# Side chains at the interface of a minibinder and a response regulator

A methionine, with its long, flexible, sulfur-containing side chain, sits in a helix of the target, a response regulator from Sphingomonas. Around it lies the site considered here for an 85-residue minibinder.

Target sequence: MATAKLLIVDDNAIVRQMIACLARELGMSVIEAASVDAARAWLAGGDVDVLLCDDDLGAGLSGVEFIVSDTMQMPATIVLMSGNPKPNGLQEGIRYLCKPFTIRQLEIELLPYPSRSDSAPGIPKSVMI

Starting binder: SLLEELFEKLQEELGEKDLVPVAQVLFYFFRYYKDGSLIFGGKENETKEDLINAIEEELKELFPEIDEKIFEKIFKIIKEIVLSN

Modelled complex:
Amino acid sequence: MATAKLLIVDDNAIVRQMIACLARELGMSVIEAASVDAARAWLAGGDVDVLLCDDDLGAGLSGVEFIVSDTMQMPATIVLMSGNPKPNGLQEGIRYLCKPFTIRQLEIELLPYPSRSDSAPGIPKSVMI
Amino acid sequence: SLLEELFEKLQEELGEKDLVPVAQVLFYFFRYYKDGSLIFGGKENETKEDLINAIEEELKELFPEIDEKIFEKIFKIIKEIVLSN
Repeated sequence: MATAKLLIVDDNAIVRQMIACLARELGMSVIEAASVDAARAWLAGGDVDVLLCDDDLGAGLSGVEFIVSDTMQMPATIVLMSGNPKPNGLQEGIRYLCKPFTIRQLEIELLPYPSRSDSAPGIPKSVMI
Repeated sequence: SLLEELFEKLQEELGEKDLVPVAQVLFYFFRYYKDGSLIFGGKENETKEDLINAIEEELKELFPEIDEKIFEKIFKIIKEIVLSN
């Protein structure tokens, strides 16, 4: 089975490294980019399966602006992450993760992994270590 | 940064298969840091000790599967950060 390739875009190196650790535990191959320019270079190679992009990228384009400006280069699975609640009007087809998130929440949004049945309300999903 | 140094030190002490608990706990601890400052919230008359206890209880509730010895090592560092702020 081919290993899914995740591109993480976040200008905060420690947060990016923490998320990369979680994604590798999920069995993904992880590429890290600290900027929009670095992310564009990886996407031009055409072998990224999932984009996980922070909305706060410092100066320049926000994550959402980057995603919508480069639509033709984007992989099939696009996840925006932010420390803020999900914005109203987020474009359809863009998934959302509010930071901080668990490894299980990350797994759910990063498909193509097989999803597990959701637990009944009030019973948290297991987080595997 | 202090968090980068702590993460690297714990990586050296814990080995590869224990890095996920470290990443999980420290990633969640970030919600007590905004814009480079530790943000206190919660109950009236809260001291730093009360905040530390509340954070510990919350993290244990969120991550009950983490080995007690690993959690204690991570949380010792968290306490030092809170007390120094």

All structures and binding effects below come from calculation rather than experiment. Each mutant is compared with the current lead, the best design up to that point. Initially this is the starting binder, which cannot be placed on the target with confidence.

## Q24I

What happens when Q24, in binder helix 2, becomes isoleucine?

Prediction: Q24I is expected to be a weaker binder. A flexible amide that can form hydrogen bonds gives way to a branched hydrocarbon that cannot. Neither design has a reliable pose, so no particular contact explains the result.

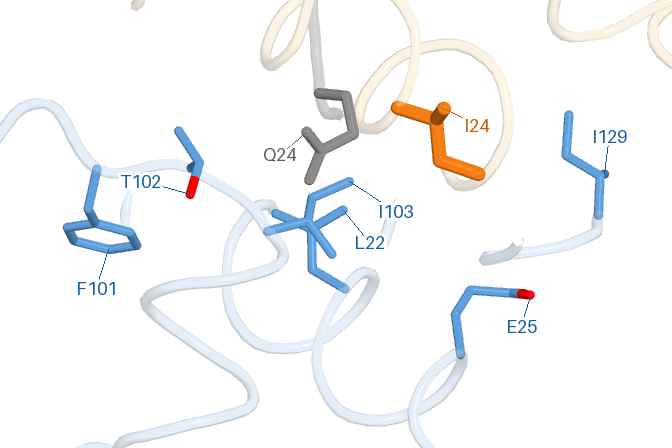
Q24I, with the old side chain in gray, the new one in orange and target residues, including L22, F101, T102 and I103, in blue. Each close-up shows one of several predicted models, with close polar atoms joined by dashes; the text follows the consensus of the predictions, so the two can differ.

## Q24H

How does histidine fare at the same position?

Prediction: Q24H is predicted to be deleterious. Histidine remains polar, but holds its hydrogen-bonding atoms in a rigid ring. The altered geometry may matter, although the binding mode is too uncertain to tell. The binder keeps Q24.

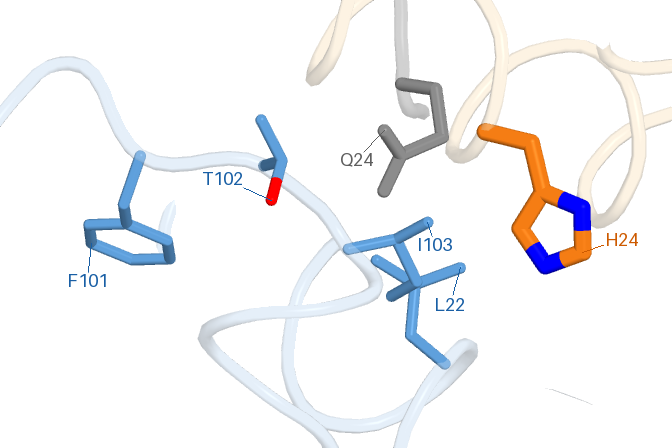
Q24H beside target residues L22, F101, T102 and I103.

## Y28H

What follows from exchanging Y28, a turn further along binder helix 2, for histidine?

Prediction: Y28H is predicted to destabilize the complex. The new ring is smaller and more polar, with less surface to bury. With no dependable placement before or after, that is only a possible cause.

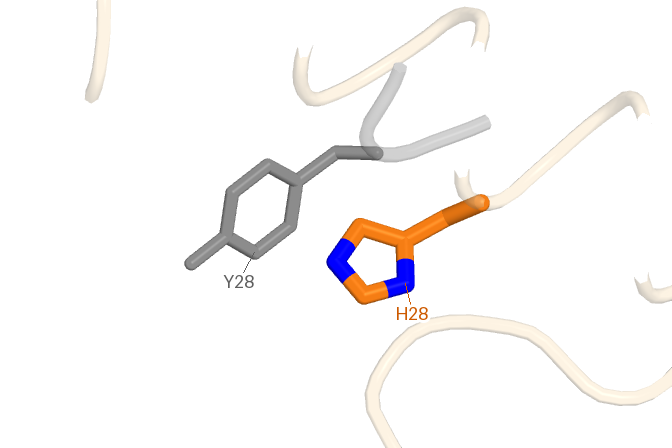
Y28H, with the old binder overlaid on the new pose and no target residue near enough to draw.

## F7V

Binder helix 1 carries F7. What does valine do in its place?

Prediction: A weaker binder is expected from F7V. Valine is much smaller than phenylalanine and is a poor helix former. Either could contribute, but neither design settles convincingly on the target.

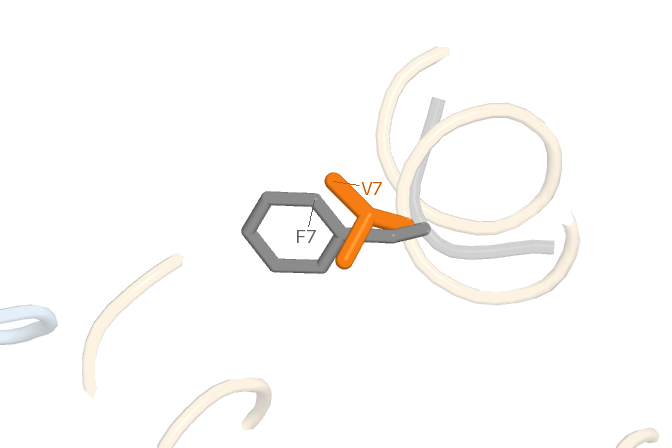
F7V, with the old binder superimposed on the new pose and no target residue within drawing range.

## E65V

How does the design respond when E65, in a binder loop, becomes valine?

Prediction: E65V is predicted to be deleterious. It trades a negative charge that favors water for a nonpolar group. The pose stays unresolved, leaving no contacts to interpret.

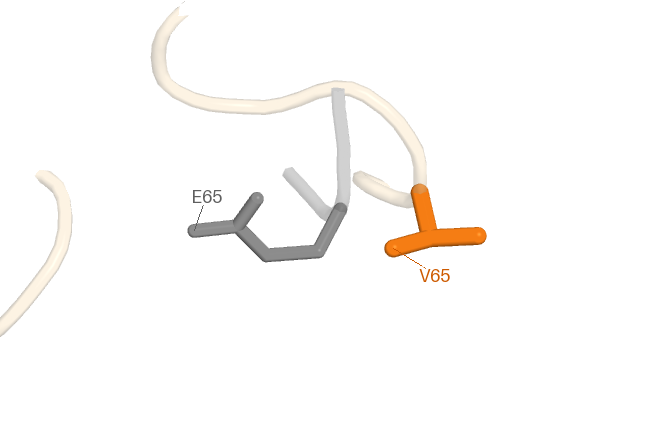
E65V, with the old binder laid over the new pose and no target residue close enough to appear.

## L26K

What is the effect of lysine in place of L26 in binder helix 2?

Prediction: L26K is expected to weaken binding. Lysine brings a charge that is costly to bury, which could be a liability here, though neither design is placed well enough to confirm it.

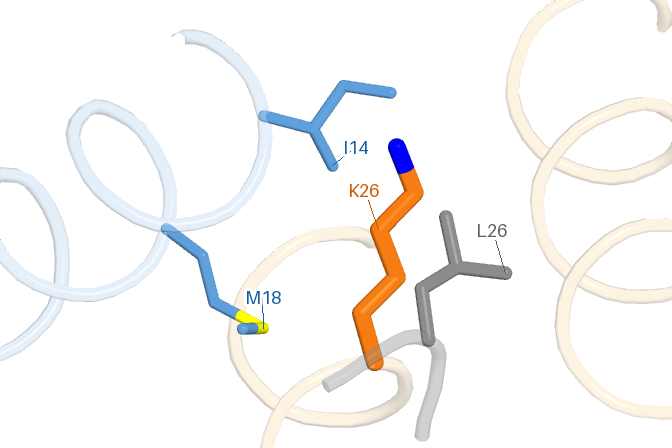
L26K with target residues I14 and M18.

## Y28E

What if the binder's Y28 becomes glutamate?

Prediction: A less stable complex is predicted for Y28E. A broad aromatic ring is replaced by a flexible, acidic side chain. There is no trustworthy pose to show the consequences, and the starting binder remains the current lead.

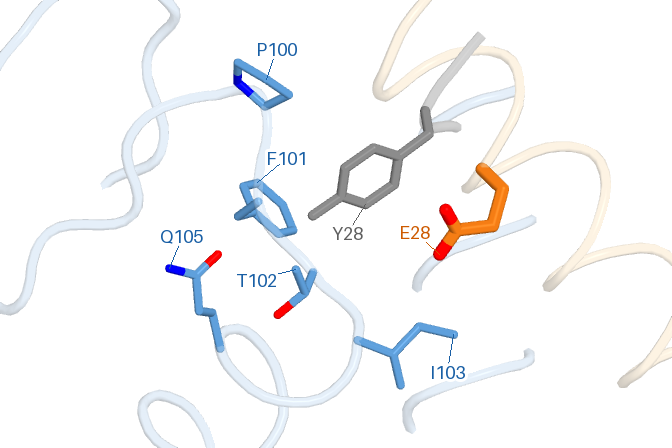
Y28E near target residues P100, F101, T102, I103 and Q105.

## F30Y

Changing F30 to tyrosine adds a hydroxyl to a ring in binder helix 2. What does it do?

Prediction: F30Y is expected to be a far stronger binder. The design now takes a well-defined position, with Y30 resting against target V15. Tyrosine keeps a ring suited to that nonpolar neighbor, and its polar tip may tolerate partial exposure to water better. This contact alone does not explain so large a gain. F30Y is carried forward as the current lead.

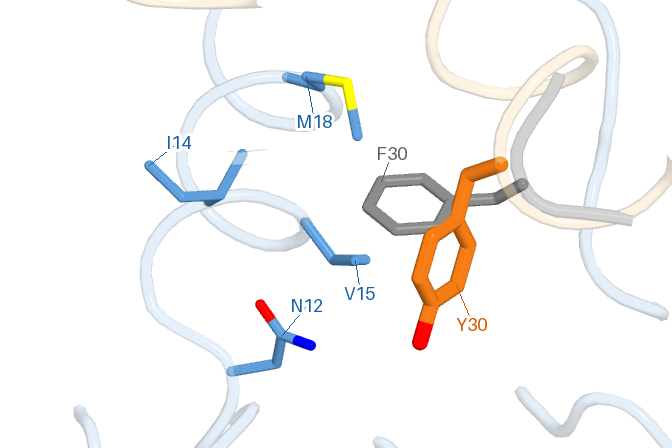
F30Y among target residues N12, I14, V15 and M18.

## E4K

How does reversing a charge in binder helix 1, from E4 to lysine, affect the current lead?

Prediction: E4K is predicted to stabilize the complex. Both glutamate and lysine lie against target I14, so the partner is unchanged. Lysine's longer hydrocarbon stem may suit isoleucine better, or its charge may ease repulsion within this glutamate-rich binder helix. The contacts do not distinguish these ideas. The current lead becomes E4K+F30Y.

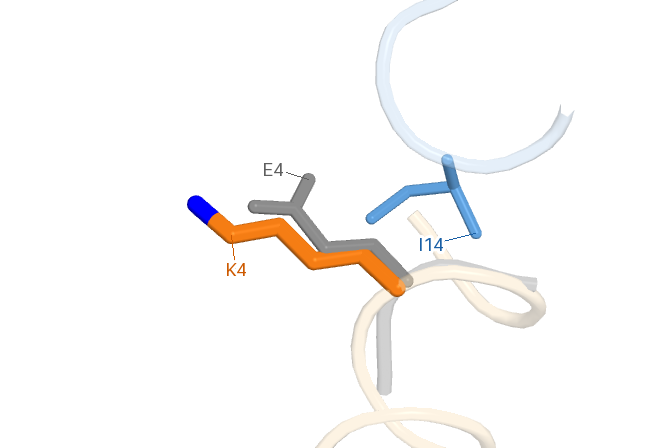
E4K next to target I14.

## L26W

What happens with tryptophan at the binder's L26?

Prediction: L26W is predicted to be strongly deleterious. In the current lead, L26 nestles against target M18, the methionine of the site. With tryptophan, the binder no longer has a reliable pose. The large, rigid side chain is still hydrophobic, but probably fits poorly in the space leucine fills.

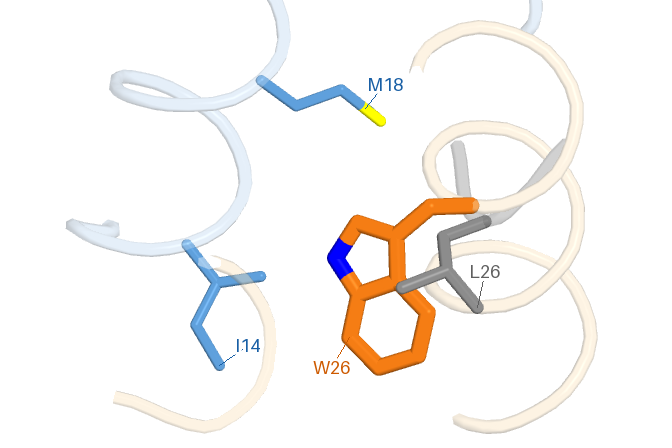
L26W alongside target residues I14 and M18.

## F63T

F63 lies in a binder loop. How does threonine compare there?

Prediction: A much weaker binder is expected from F63T. F63 leans on target T102, whereas the mutant cannot be positioned confidently. Small, polar threonine may fail to span the gap, or may give less support to the binder's own fold.

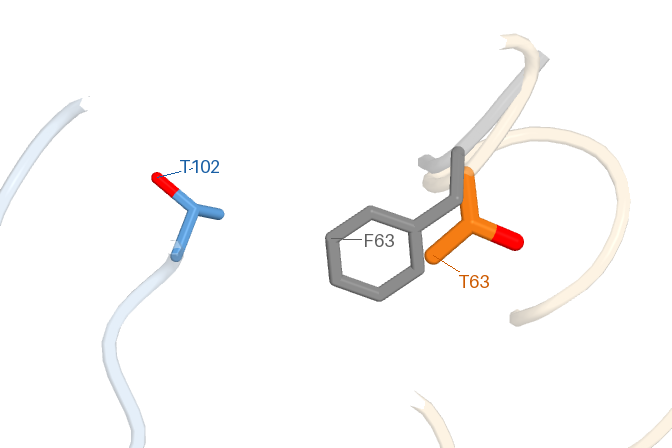
F63T and target T102, with the mutant overlaid on the earlier design's pose.

## Y28L

What does leucine do in place of the binder's Y28?

Prediction: Y28L is predicted to destabilize the complex severely. Y28 lies along target loop residues P100, F101 and T102, and forms a hydrogen bond with the T102 backbone. The mutant has no well-defined binding mode. Leucine offers neither a flat ring to lay against proline nor a hydroxyl, which suggests that hydrophobicity alone is insufficient.

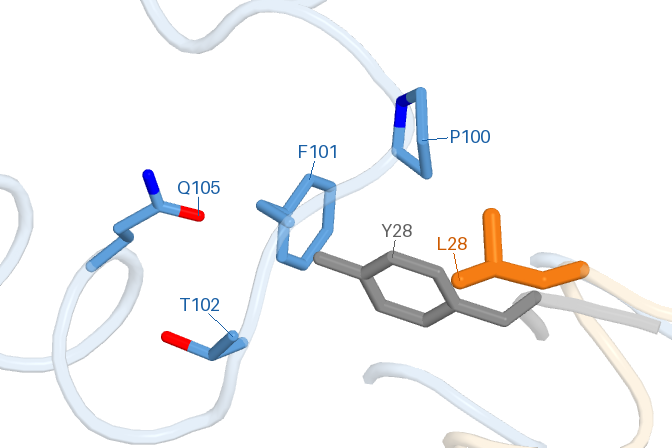
Y28L with target residues P100, F101, T102 and Q105.

## Y28I

And what does isoleucine do at binder position 28?

Prediction: Y28I is expected to bind far more weakly. Tyrosine's packing and hydrogen bond with the target loop give way to an uncertain pose. Histidine and glutamate on the starting binder, and leucine and isoleucine on the current lead, all fall short of tyrosine. A plausible reading is that the loop favors a broad ring combined with a far-reaching polar tip.

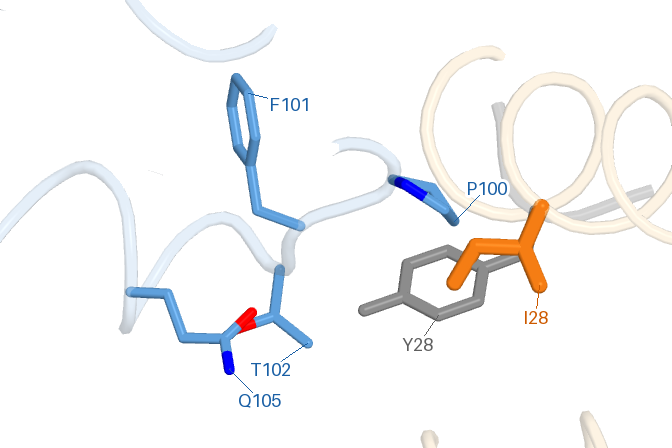
Y28I near target residues P100, F101, T102 and Q105, with the mutant superimposed on the earlier design's pose.

## A23L

What comes of enlarging A23, in binder helix 2, to leucine?

Prediction: A23L is predicted to be highly deleterious. A23 fits against target M18 and C21, while leucine keeps C21 but exchanges M18 for L22.

The change spreads across the interface. Binder F7 loses target I14, binder L19 loses target C21, and binder Q24 loses target L22. Meanwhile, binder V20 and Q24 gain packing against target I103. The added bulk appears to shift the binder, and the new contacts seemingly do not repay the loss of the close fit that alanine allows. A23 stays.

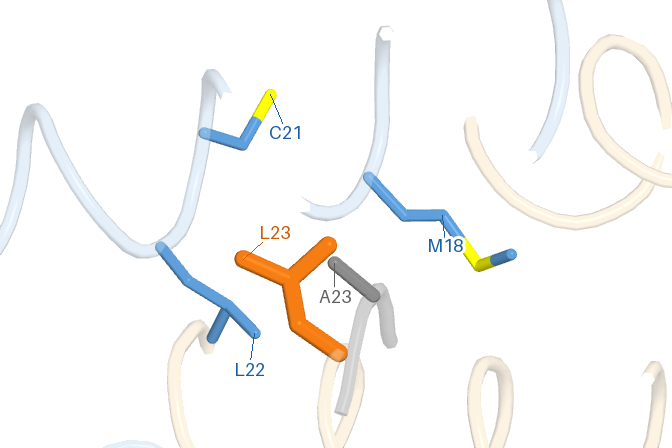
A23L beside target residues M18, C21 and L22.

## L26R

How does arginine fare at the binder's L26?

Prediction: A far less stable complex is predicted for L26R. Leucine's contact with target M18 is replaced by no dependable arrangement. Together with the lysine and tryptophan mutants, this suggests that the position needs a side chain that is both nonpolar and moderate in size.

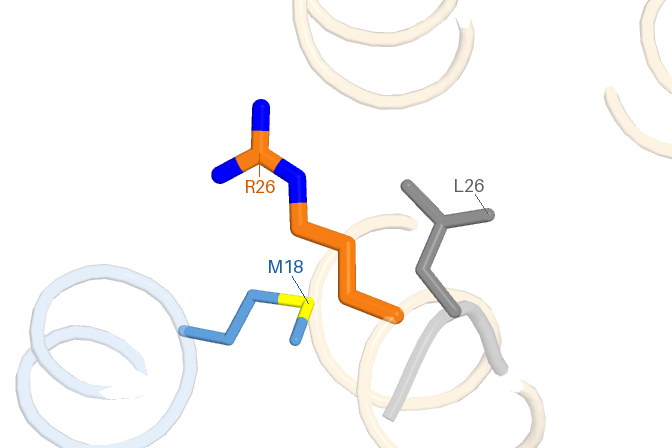
L26R and target M18, with the mutant laid over the earlier design's pose.

## F7I

What is the effect of changing F7, in binder helix 1, to isoleucine?

Prediction: F7I is expected to be a much weaker binder. F7 spans target I14 and M18, but the mutant's placement is uncertain. Like valine earlier, isoleucine is shorter and branches near the backbone, so it may lack the reach of the ring or sit less comfortably in the helix.

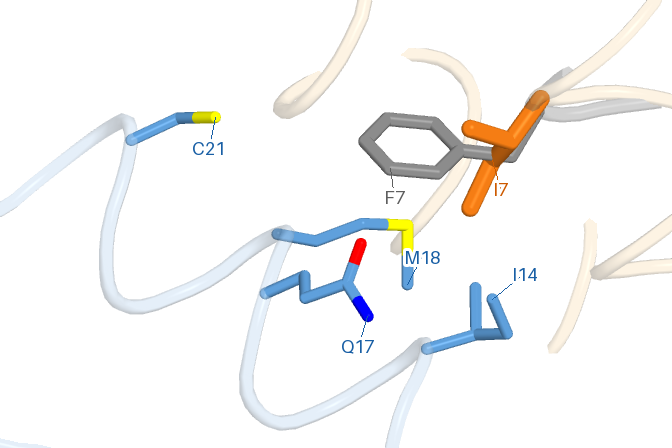
F7I with target residues I14, Q17, M18 and C21, the mutant being overlaid on the earlier design's pose.

## Q11K

What happens when Q11, in binder helix 1, becomes lysine?

Prediction: Q11K is predicted to be beneficial. Q11 has no consistent contact with the target, and K11 only grazes target Q17. So faint a contact hardly explains the gain. Lysine might instead interact favorably with nearby glutamates on the binder. The mutation joins the current lead.

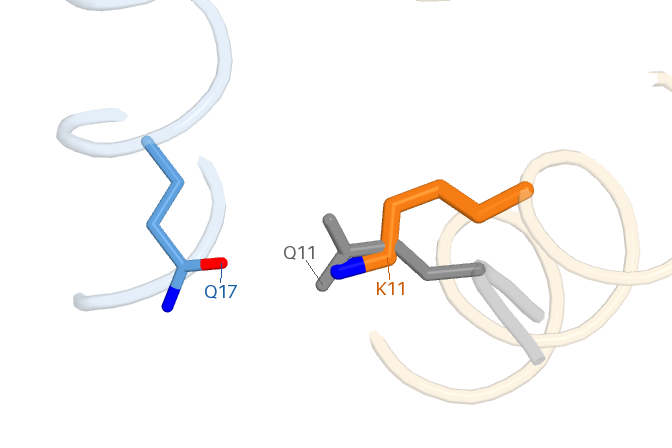
Q11K next to target Q17.

## E4K+Q11K+F30Y

The best design of the series is E4K+Q11K+F30Y. It is expected to be a far stronger binder than the starting design, and its interface is modelled with confidence.

Final binder: SLLKELFEKLKEELGEKDLVPVAQVLFYFYRYYKDGSLIFGGKENETKEDLINAIEEELKELFPEIDEKIFEKIFKIIKEIVLSN

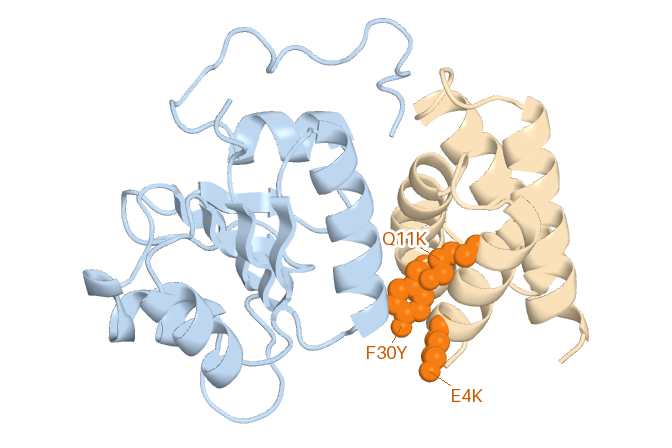
The whole E4K+Q11K+F30Y complex, with the target in pale blue, the binder in pale orange and the side chains that differ from the start as orange spheres.

## What this target wants from a binder

The predictions favor closely fitted nonpolar side chains around target M18, which is enclosed by binder L3, F7, A23, L26 and F27. The preferred pattern is an aromatic ring at position 7, a small residue at 23 and a medium-sized aliphatic one at 26. Binder L3, K4 and F7 also cover target I14, and F7 reaches target Q17. Further along, binder L19 and V20 meet target C21 and E25, respectively.

Around the target loop from K99 to T102, the models favor aromatic packing and hydrogen bonds to the backbone. Binder F27 bridges from the target helix to this loop, where binder Y28 and F63 also rest. The target's backbone is bonded at T102 by binder Y28, at F101 and I103 by binder Q24, and at G83 and K99 by binder R31. The roles of binder L3, L19, V20, F27 and R31 rest on the modelled structure alone, since no mutant tests them.

Tyrosine at binder position 30 gives the largest predicted gain, although its packing against target V15 is not among the final design's main contacts. Lysines at 4 and 11 add to that gain for less certain reasons. The predictions argue against bulk at 23, charge or a large ring at 26, isoleucine or histidine at 24, and smaller replacements for the aromatic residues at 7, 28 and 63.